Sequence variants of a minibinder for an ArsR family transcriptional regulator

The binder covers an exposed strand edge on its target, an ArsR family transcriptional regulator, along with the loop leading into that strand and the helical surface beside it. It is an 87-residue minibinder whose first strand pairs with the target strand and whose second helix lies alongside. Every structure and outcome here is computed, and none rests on a binding measurement.

Target sequence: MSNDALKTEVLTRLLHAHPEGLGKEVLDNYRGEKAVAGMLKTLQEAGLIHDGSVAVSNDHQISVHYPIKLSAAGVEAARRAEG

Starting binder: DDPANWRLPSAIFIFDADDNLLVRIAFERKKGSTRRRVTLFDPDDNVLETLDFPNRISRDAVRAMLRRHGLGAKLPSFDAAFAADVQ

Predicted structure:
Amino acid sequence: MSNDALKTEVLTRLLHAHPEGLGKEVLDNYRGEKAVAGMLKTLQEAGLIHDGSVAVSNDHQISVHYPIKLSAAGVEAARRAEG
Amino acid sequence: DDPANWRLPSAIFIFDADDNLLVRIAFERKKGSTRRRVTLFDPDDNVLETLDFPNRISRDAVRAMLRRHGLGAKLPSFDAAFAADVQ
């Protein structure tokens, strides 16, 4: 599955949970926690999520602050990704 | 929200060198309370141990917990993350 497909899936999950956002389940994905954390970090850097955050240190540890919420720009991006 | 909540992560995930999840550490604070709970989960979300603190999480207690569960080799990475998020 491509990074674009993962991005769409993550944004769609966050949109469906908007405005409350996602808690611990945000990283539950068959692709693995690291892949999702990487995508969340990318969205964070693009300004598409807020409130919570993700930090990935090397390949051995992930720190997360819940809840992960879409920003206003993130809602727009998610709606575009959904179709 | 409470300033003390934003200084602690909600969770720390520790992996082995092959990217297999070893444990998840959950940091919880009851809303409107100084009480803190740290819960250690295995990869299947089974609770391995729970620590309860009246206000401030003891780094040494969490370190001891990780050692009890065979995670002593991961302490340097944990210490770096924990020190960055806790005063």

Each design is made from, and compared with, the baseline, meaning the best design so far.

The first design carries S10Q. Binder Ser10, in the first strand, hydrogen-bonds to the backbones of target Val64 and Tyr66 and rests against His65 and Tyr66. The mutation is predicted to be harmful. The variant cannot be placed reliably on the target, so its contacts are unknown, but glutamine may be too long to fit so close to the target backbone.

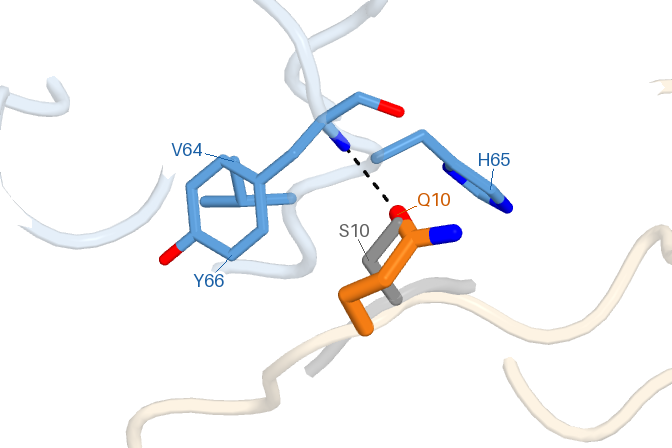
S10Q with target Val64, His65 and Tyr66, showing the old side chain in gray, the new one in orange and target residues in blue. The close-ups each come from a single predicted structure, whose polar contacts are dashed; a bond that most other predictions lack is treated as absent in the text.

A81L changes an alanine in the binder's second helix that only grazes target Gln61 and Ser63. This design ranks worse. No dependable complex emerges, and one possible reason is that there is little room between the helix and the target strand.

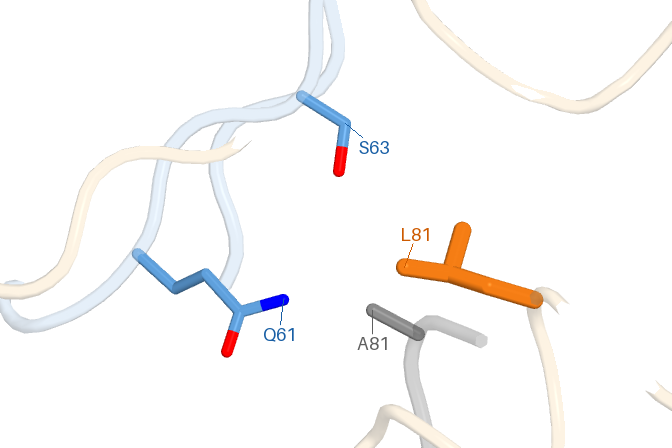
A81L laid onto the baseline pose, beside target Gln61 and Ser63.

A81Y puts an aromatic ring in place of the same alanine, near target Gln61 and Ser63. The result is a predicted loss, with an uncertain binding geometry. Taken together, leucine and tyrosine suggest that bulk is the difficulty here, whether aliphatic or aromatic.

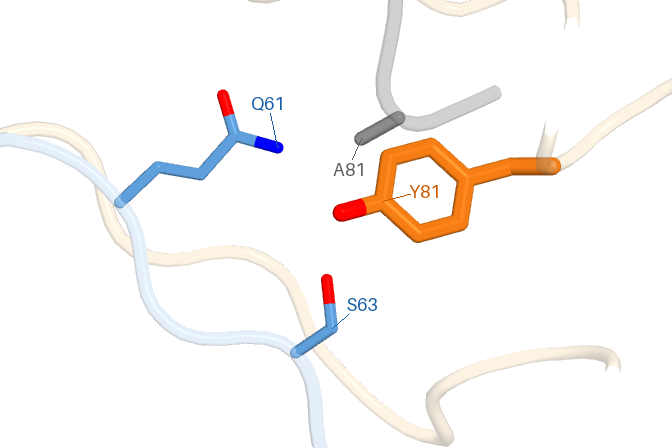
A81Y superimposed on the baseline pose, with target Gln61 and Ser63.

In the binder's first strand, I12P replaces an isoleucine that leans on target Gln61. It is computed to be strongly unfavorable, and the binder's placement is unresolved. Proline has no backbone NH and restricts backbone angles, so it probably distorts the strand in the middle of its pairing with the target.

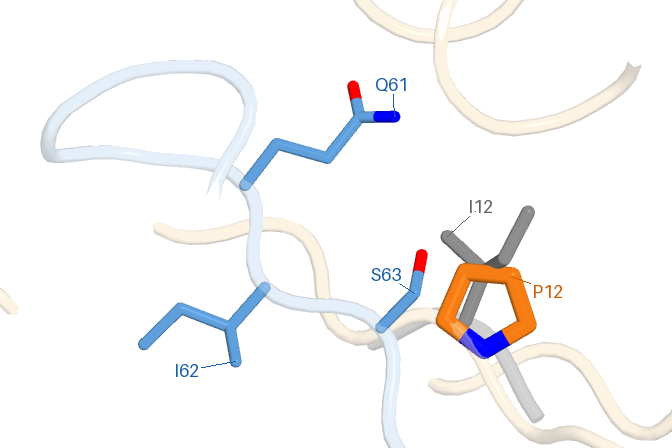
I12P with target Gln61, Ile62 and Ser63.

F78Q exchanges a phenylalanine in the binder's second helix, in marginal contact with target Gln61, for a polar amide. The design ranks far worse and yields no trustworthy pose. So faint a contact does not explain the loss; the ring may instead support the binder's own fold.

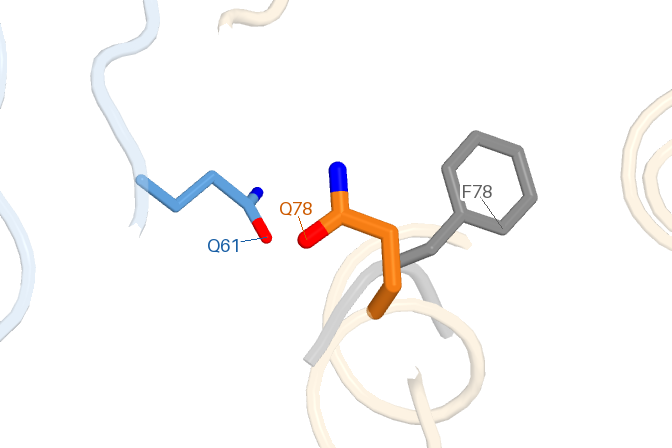
F78Q laid onto the baseline pose, near target Gln61.

L8P alters binder Leu8, a first-strand residue with a backbone hydrogen bond to target His65. The mutation is predicted to diminish binding. The modelled complex is too uncertain to read, though proline could plausibly disturb the backbone geometry behind that bond.

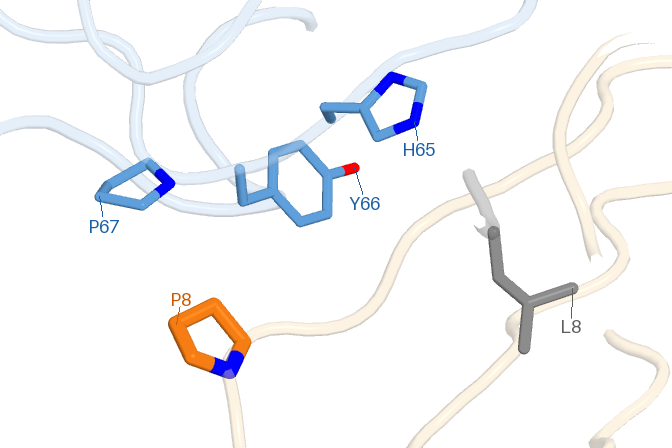
L8P overlaid on the baseline pose, with target His65, Tyr66 and Pro67.

P9D replaces the neighboring binder proline, which only brushes target Ser63, Val64 and His65. The predicted gain is large, and this design becomes the baseline. Binder Asp9 forms a main-chain hydrogen bond with the backbone of target Tyr66. Removing proline probably lets the strands pair more fully, so the benefit may owe little to aspartate's charge.

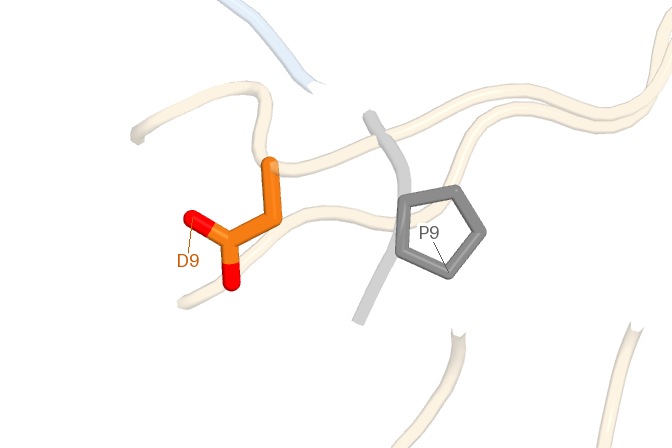
P9D with the old binder laid onto the new pose, where no target residue is close enough to be drawn.

A11R lengthens binder Ala11, which pairs with the backbone of target Val64 and touches Tyr66. It is predicted to be helpful and is carried forward. Arg11 keeps those contacts, hydrogen-bonds to target Tyr66, lies against Lys24 and forms a salt bridge with Glu33. Elsewhere, binder Arg24 trades its proximity to the like-charged target Lys24 for a salt bridge with Glu33. Binder Ile12 meets target Ser63, while binder Ser77 loses a backbone hydrogen bond to target Gln61. Arginine likely helps by reaching from the paired strands to the target's helical surface.

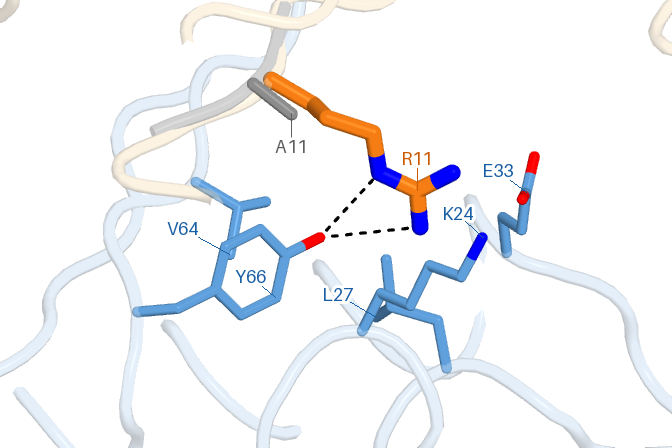
A11R among target Lys24, Leu27, Glu33, Val64 and Tyr66.

F13R introduces a charge at binder Phe13, which sits against target Leu27, Glu33 and Ile62 and pairs with the Ile62 backbone. A large predicted loss follows, with no reliable placement of the binder. Although target Glu33 offers a possible charge partner, the leucine and isoleucine beside it probably need a nonpolar ring to cover them.

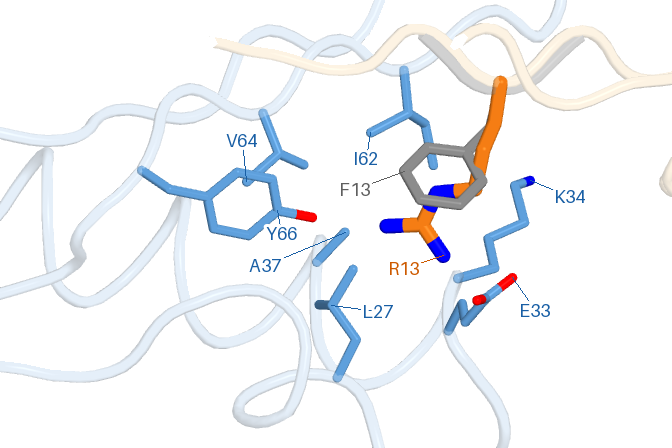
F13R laid onto the baseline pose, with target residues including Leu27, Glu33, Ile62 and Val64.

D85A trims an aspartate in the binder's second helix that hydrogen-bonds to target Ser63 and His65, rests on His65 and also makes a backbone hydrogen bond to it. The mutation is computed to be favorable and joins the baseline. Ala85 retains only the backbone bond. Binder Lys74 gains packing and a salt bridge with target Asp59, while binder Phe13 loses its packing against target Ile62 and binder Arg11 nears the positive charge of target Lys24. Alanine may stabilize the helix and avoid the cost of stripping water from a carboxylate, outweighing the lost hydrogen bonds.

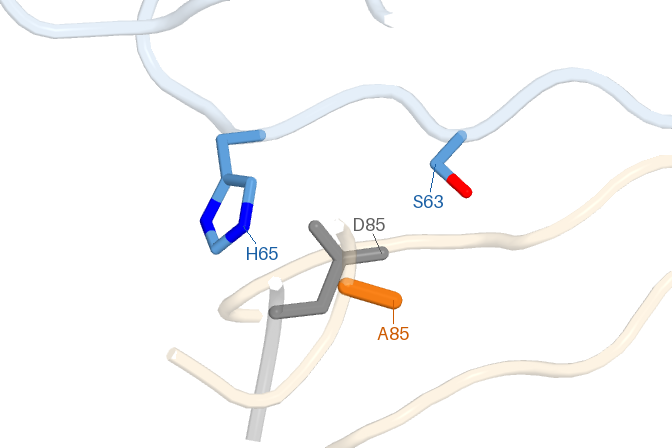
D85A beside target Ser63 and His65.

D19N removes the charge from a binder loop aspartate that touches target Lys34 and forms a salt bridge with it. This design ranks far worse. Asn19 still contacts the lysine, but through a neutral hydrogen bond. Binder Ser10 also comes away from target His65, and binder Arg11 from target Lys24. Since aspartate and asparagine are nearly the same size, the negative charge is the likely requirement.

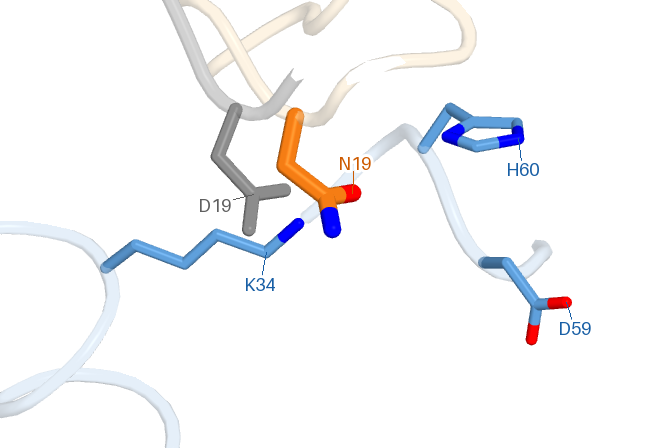
D19N with target Lys34, Asp59 and His60.

R11K swaps one positive side chain for another. In the current baseline, binder Arg11 lies against target Lys24 and Tyr66, hydrogen-bonds to Tyr66 and pairs with the Val64 backbone. The swap is predicted to be very harmful. Lys11 keeps the pairing and the tyrosine packing and finds a salt bridge with target Asp28, but loses the Tyr66 hydrogen bond and the Lys24 contact. Binder Ala84 and Ala85 also lose their backbone bonds to target His65. Positive charge alone appears unable to replace arginine's flat, hydrogen-bonding guanidinium group.

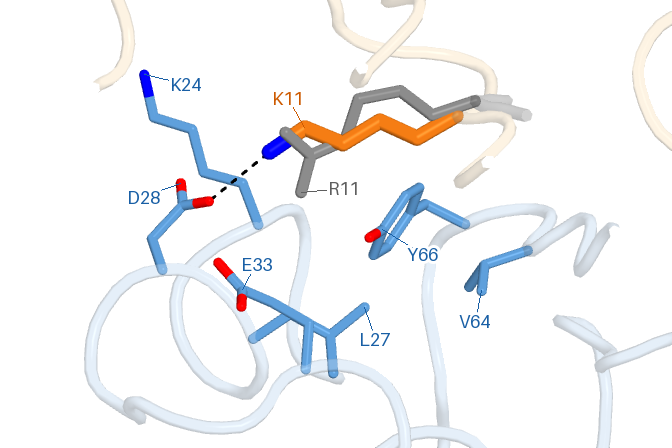
R11K among target Lys24, Leu27, Asp28, Glu33, Val64 and Tyr66.

I14F enlarges a binder first-strand isoleucine that rests on target Gln61. The change is computed to be unfavorable. Phe14 touches the same glutamine, while binder Phe13 shifts its packing from target Val64 to Ile62 and binder Lys74 stops packing against target Asp59. The ring gains no new partner and may nudge the surrounding interface out of place.

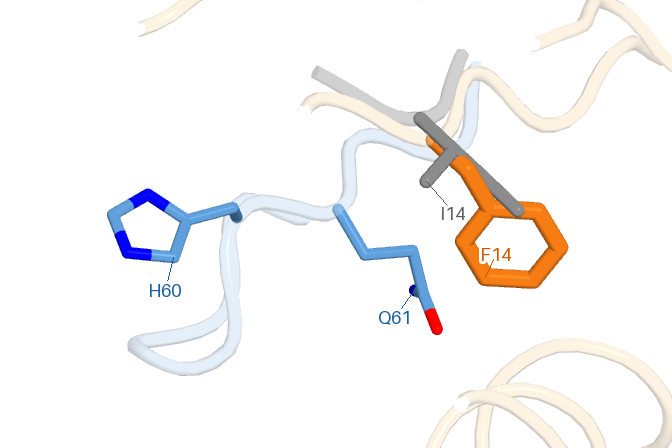
I14F next to target His60 and Gln61.

F78Y adds a hydroxyl to binder Phe78, which scarcely reaches target Gln61. The design ranks worse. Tyr78 remains just as peripheral, and although binder Ser77 gains hydrogen bonds to target Asp59 and Gln61, binder Phe13 and Lys74 shift as they do with I14F. The contacts give no clear explanation, but both glutamine and tyrosine fit the idea that this position prefers a wholly nonpolar side chain.

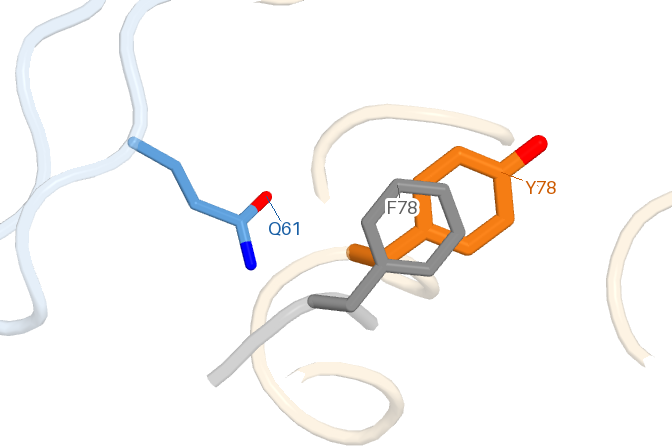
F78Y near target Gln61.

R11I puts a branched hydrophobic residue in place of the binder arginine that contacts target Lys24, Val64 and Tyr66. It is predicted to diminish binding sharply. Ile11 preserves the backbone pairing with target Val64 and the packing against Tyr66, but lacks the Tyr66 hydrogen bond and the Lys24 contact. Binder Ala85 also loses its backbone bond to target His65. Alanine, lysine and isoleucine all miss the same arginine contacts, suggesting that reach and hydrogen bonding matter together.

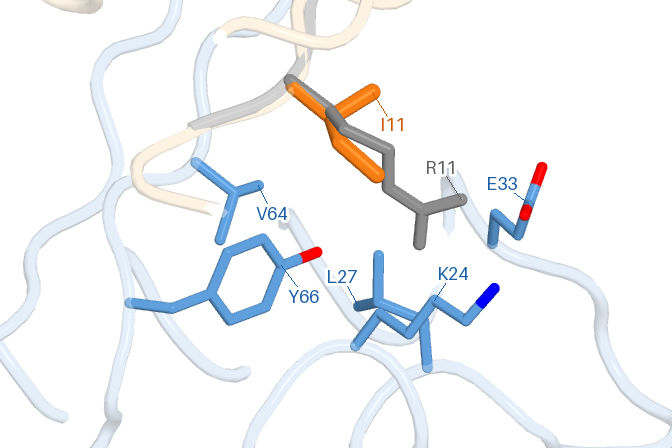
R11I with target Lys24, Leu27, Glu33, Val64 and Tyr66.

S77D places a carboxylate in the binder's second helix, where Ser77 touches target Asp59. The mutation is predicted to be harmless, ranking about level with the baseline, and is not carried forward. Asp77 maintains the contact despite bringing two negative charges together, perhaps because water around the target loop screens the repulsion.

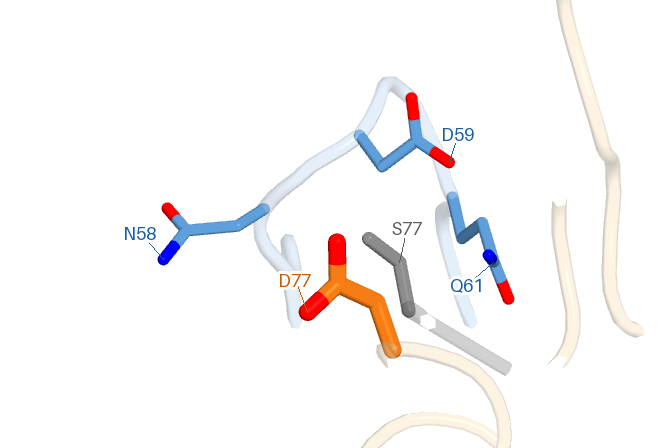
S77D beside target Asn58, Asp59 and Gln61.

The best design overall is P9D/A11R/D85A, which ranks far better than the start and has a confidently predicted interface.

Final binder: DDPANWRLDSRIFIFDADDNLLVRIAFERKKGSTRRRVTLFDPDDNVLETLDFPNRISRDAVRAMLRRHGLGAKLPSFDAAFAAAVQ

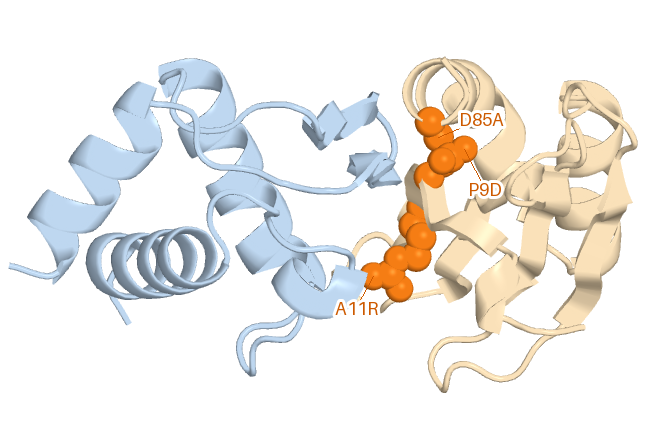
The whole final complex, with the target in pale blue, the binder in pale orange and side chains that differ from the start as orange spheres.

For this target, the predictions favor a regular binder strand that pairs with the backbones of target His60, Ile62, Val64 and Tyr66 through binder positions 15, 13, 11 and 9, respectively. Proline is disfavored at binder positions 8, 9 and 12. Along that strand, position 11 does best with arginine, which reaches target Lys24 and Tyr66, and position 13 with a nonpolar ring over target Leu27 and Val64. Binder Phe15 covers target Lys34, His60 and Ile62, though no variant tests it. Serine is preferred to glutamine at binder position 10, and isoleucine to phenylalanine at 14.

Beyond the strand, the predictions favor a negative charge at binder position 19, facing target Lys34. The modelled salt bridges from binder Arg24 to target Glu33 and from binder Lys74 to target Asp59 are not tested directly. In the binder's second helix, alanine is favored at 81 and 85, close to target Ser63 and His65, and phenylalanine at 78, while 77 accepts serine or aspartate. The changes to avoid are those expected to distort the pairing strand, crowd the helix against the target, add polarity at binder Phe13 or Phe78, or treat lysine and asparagine as equivalents of binder Arg11 and Asp19.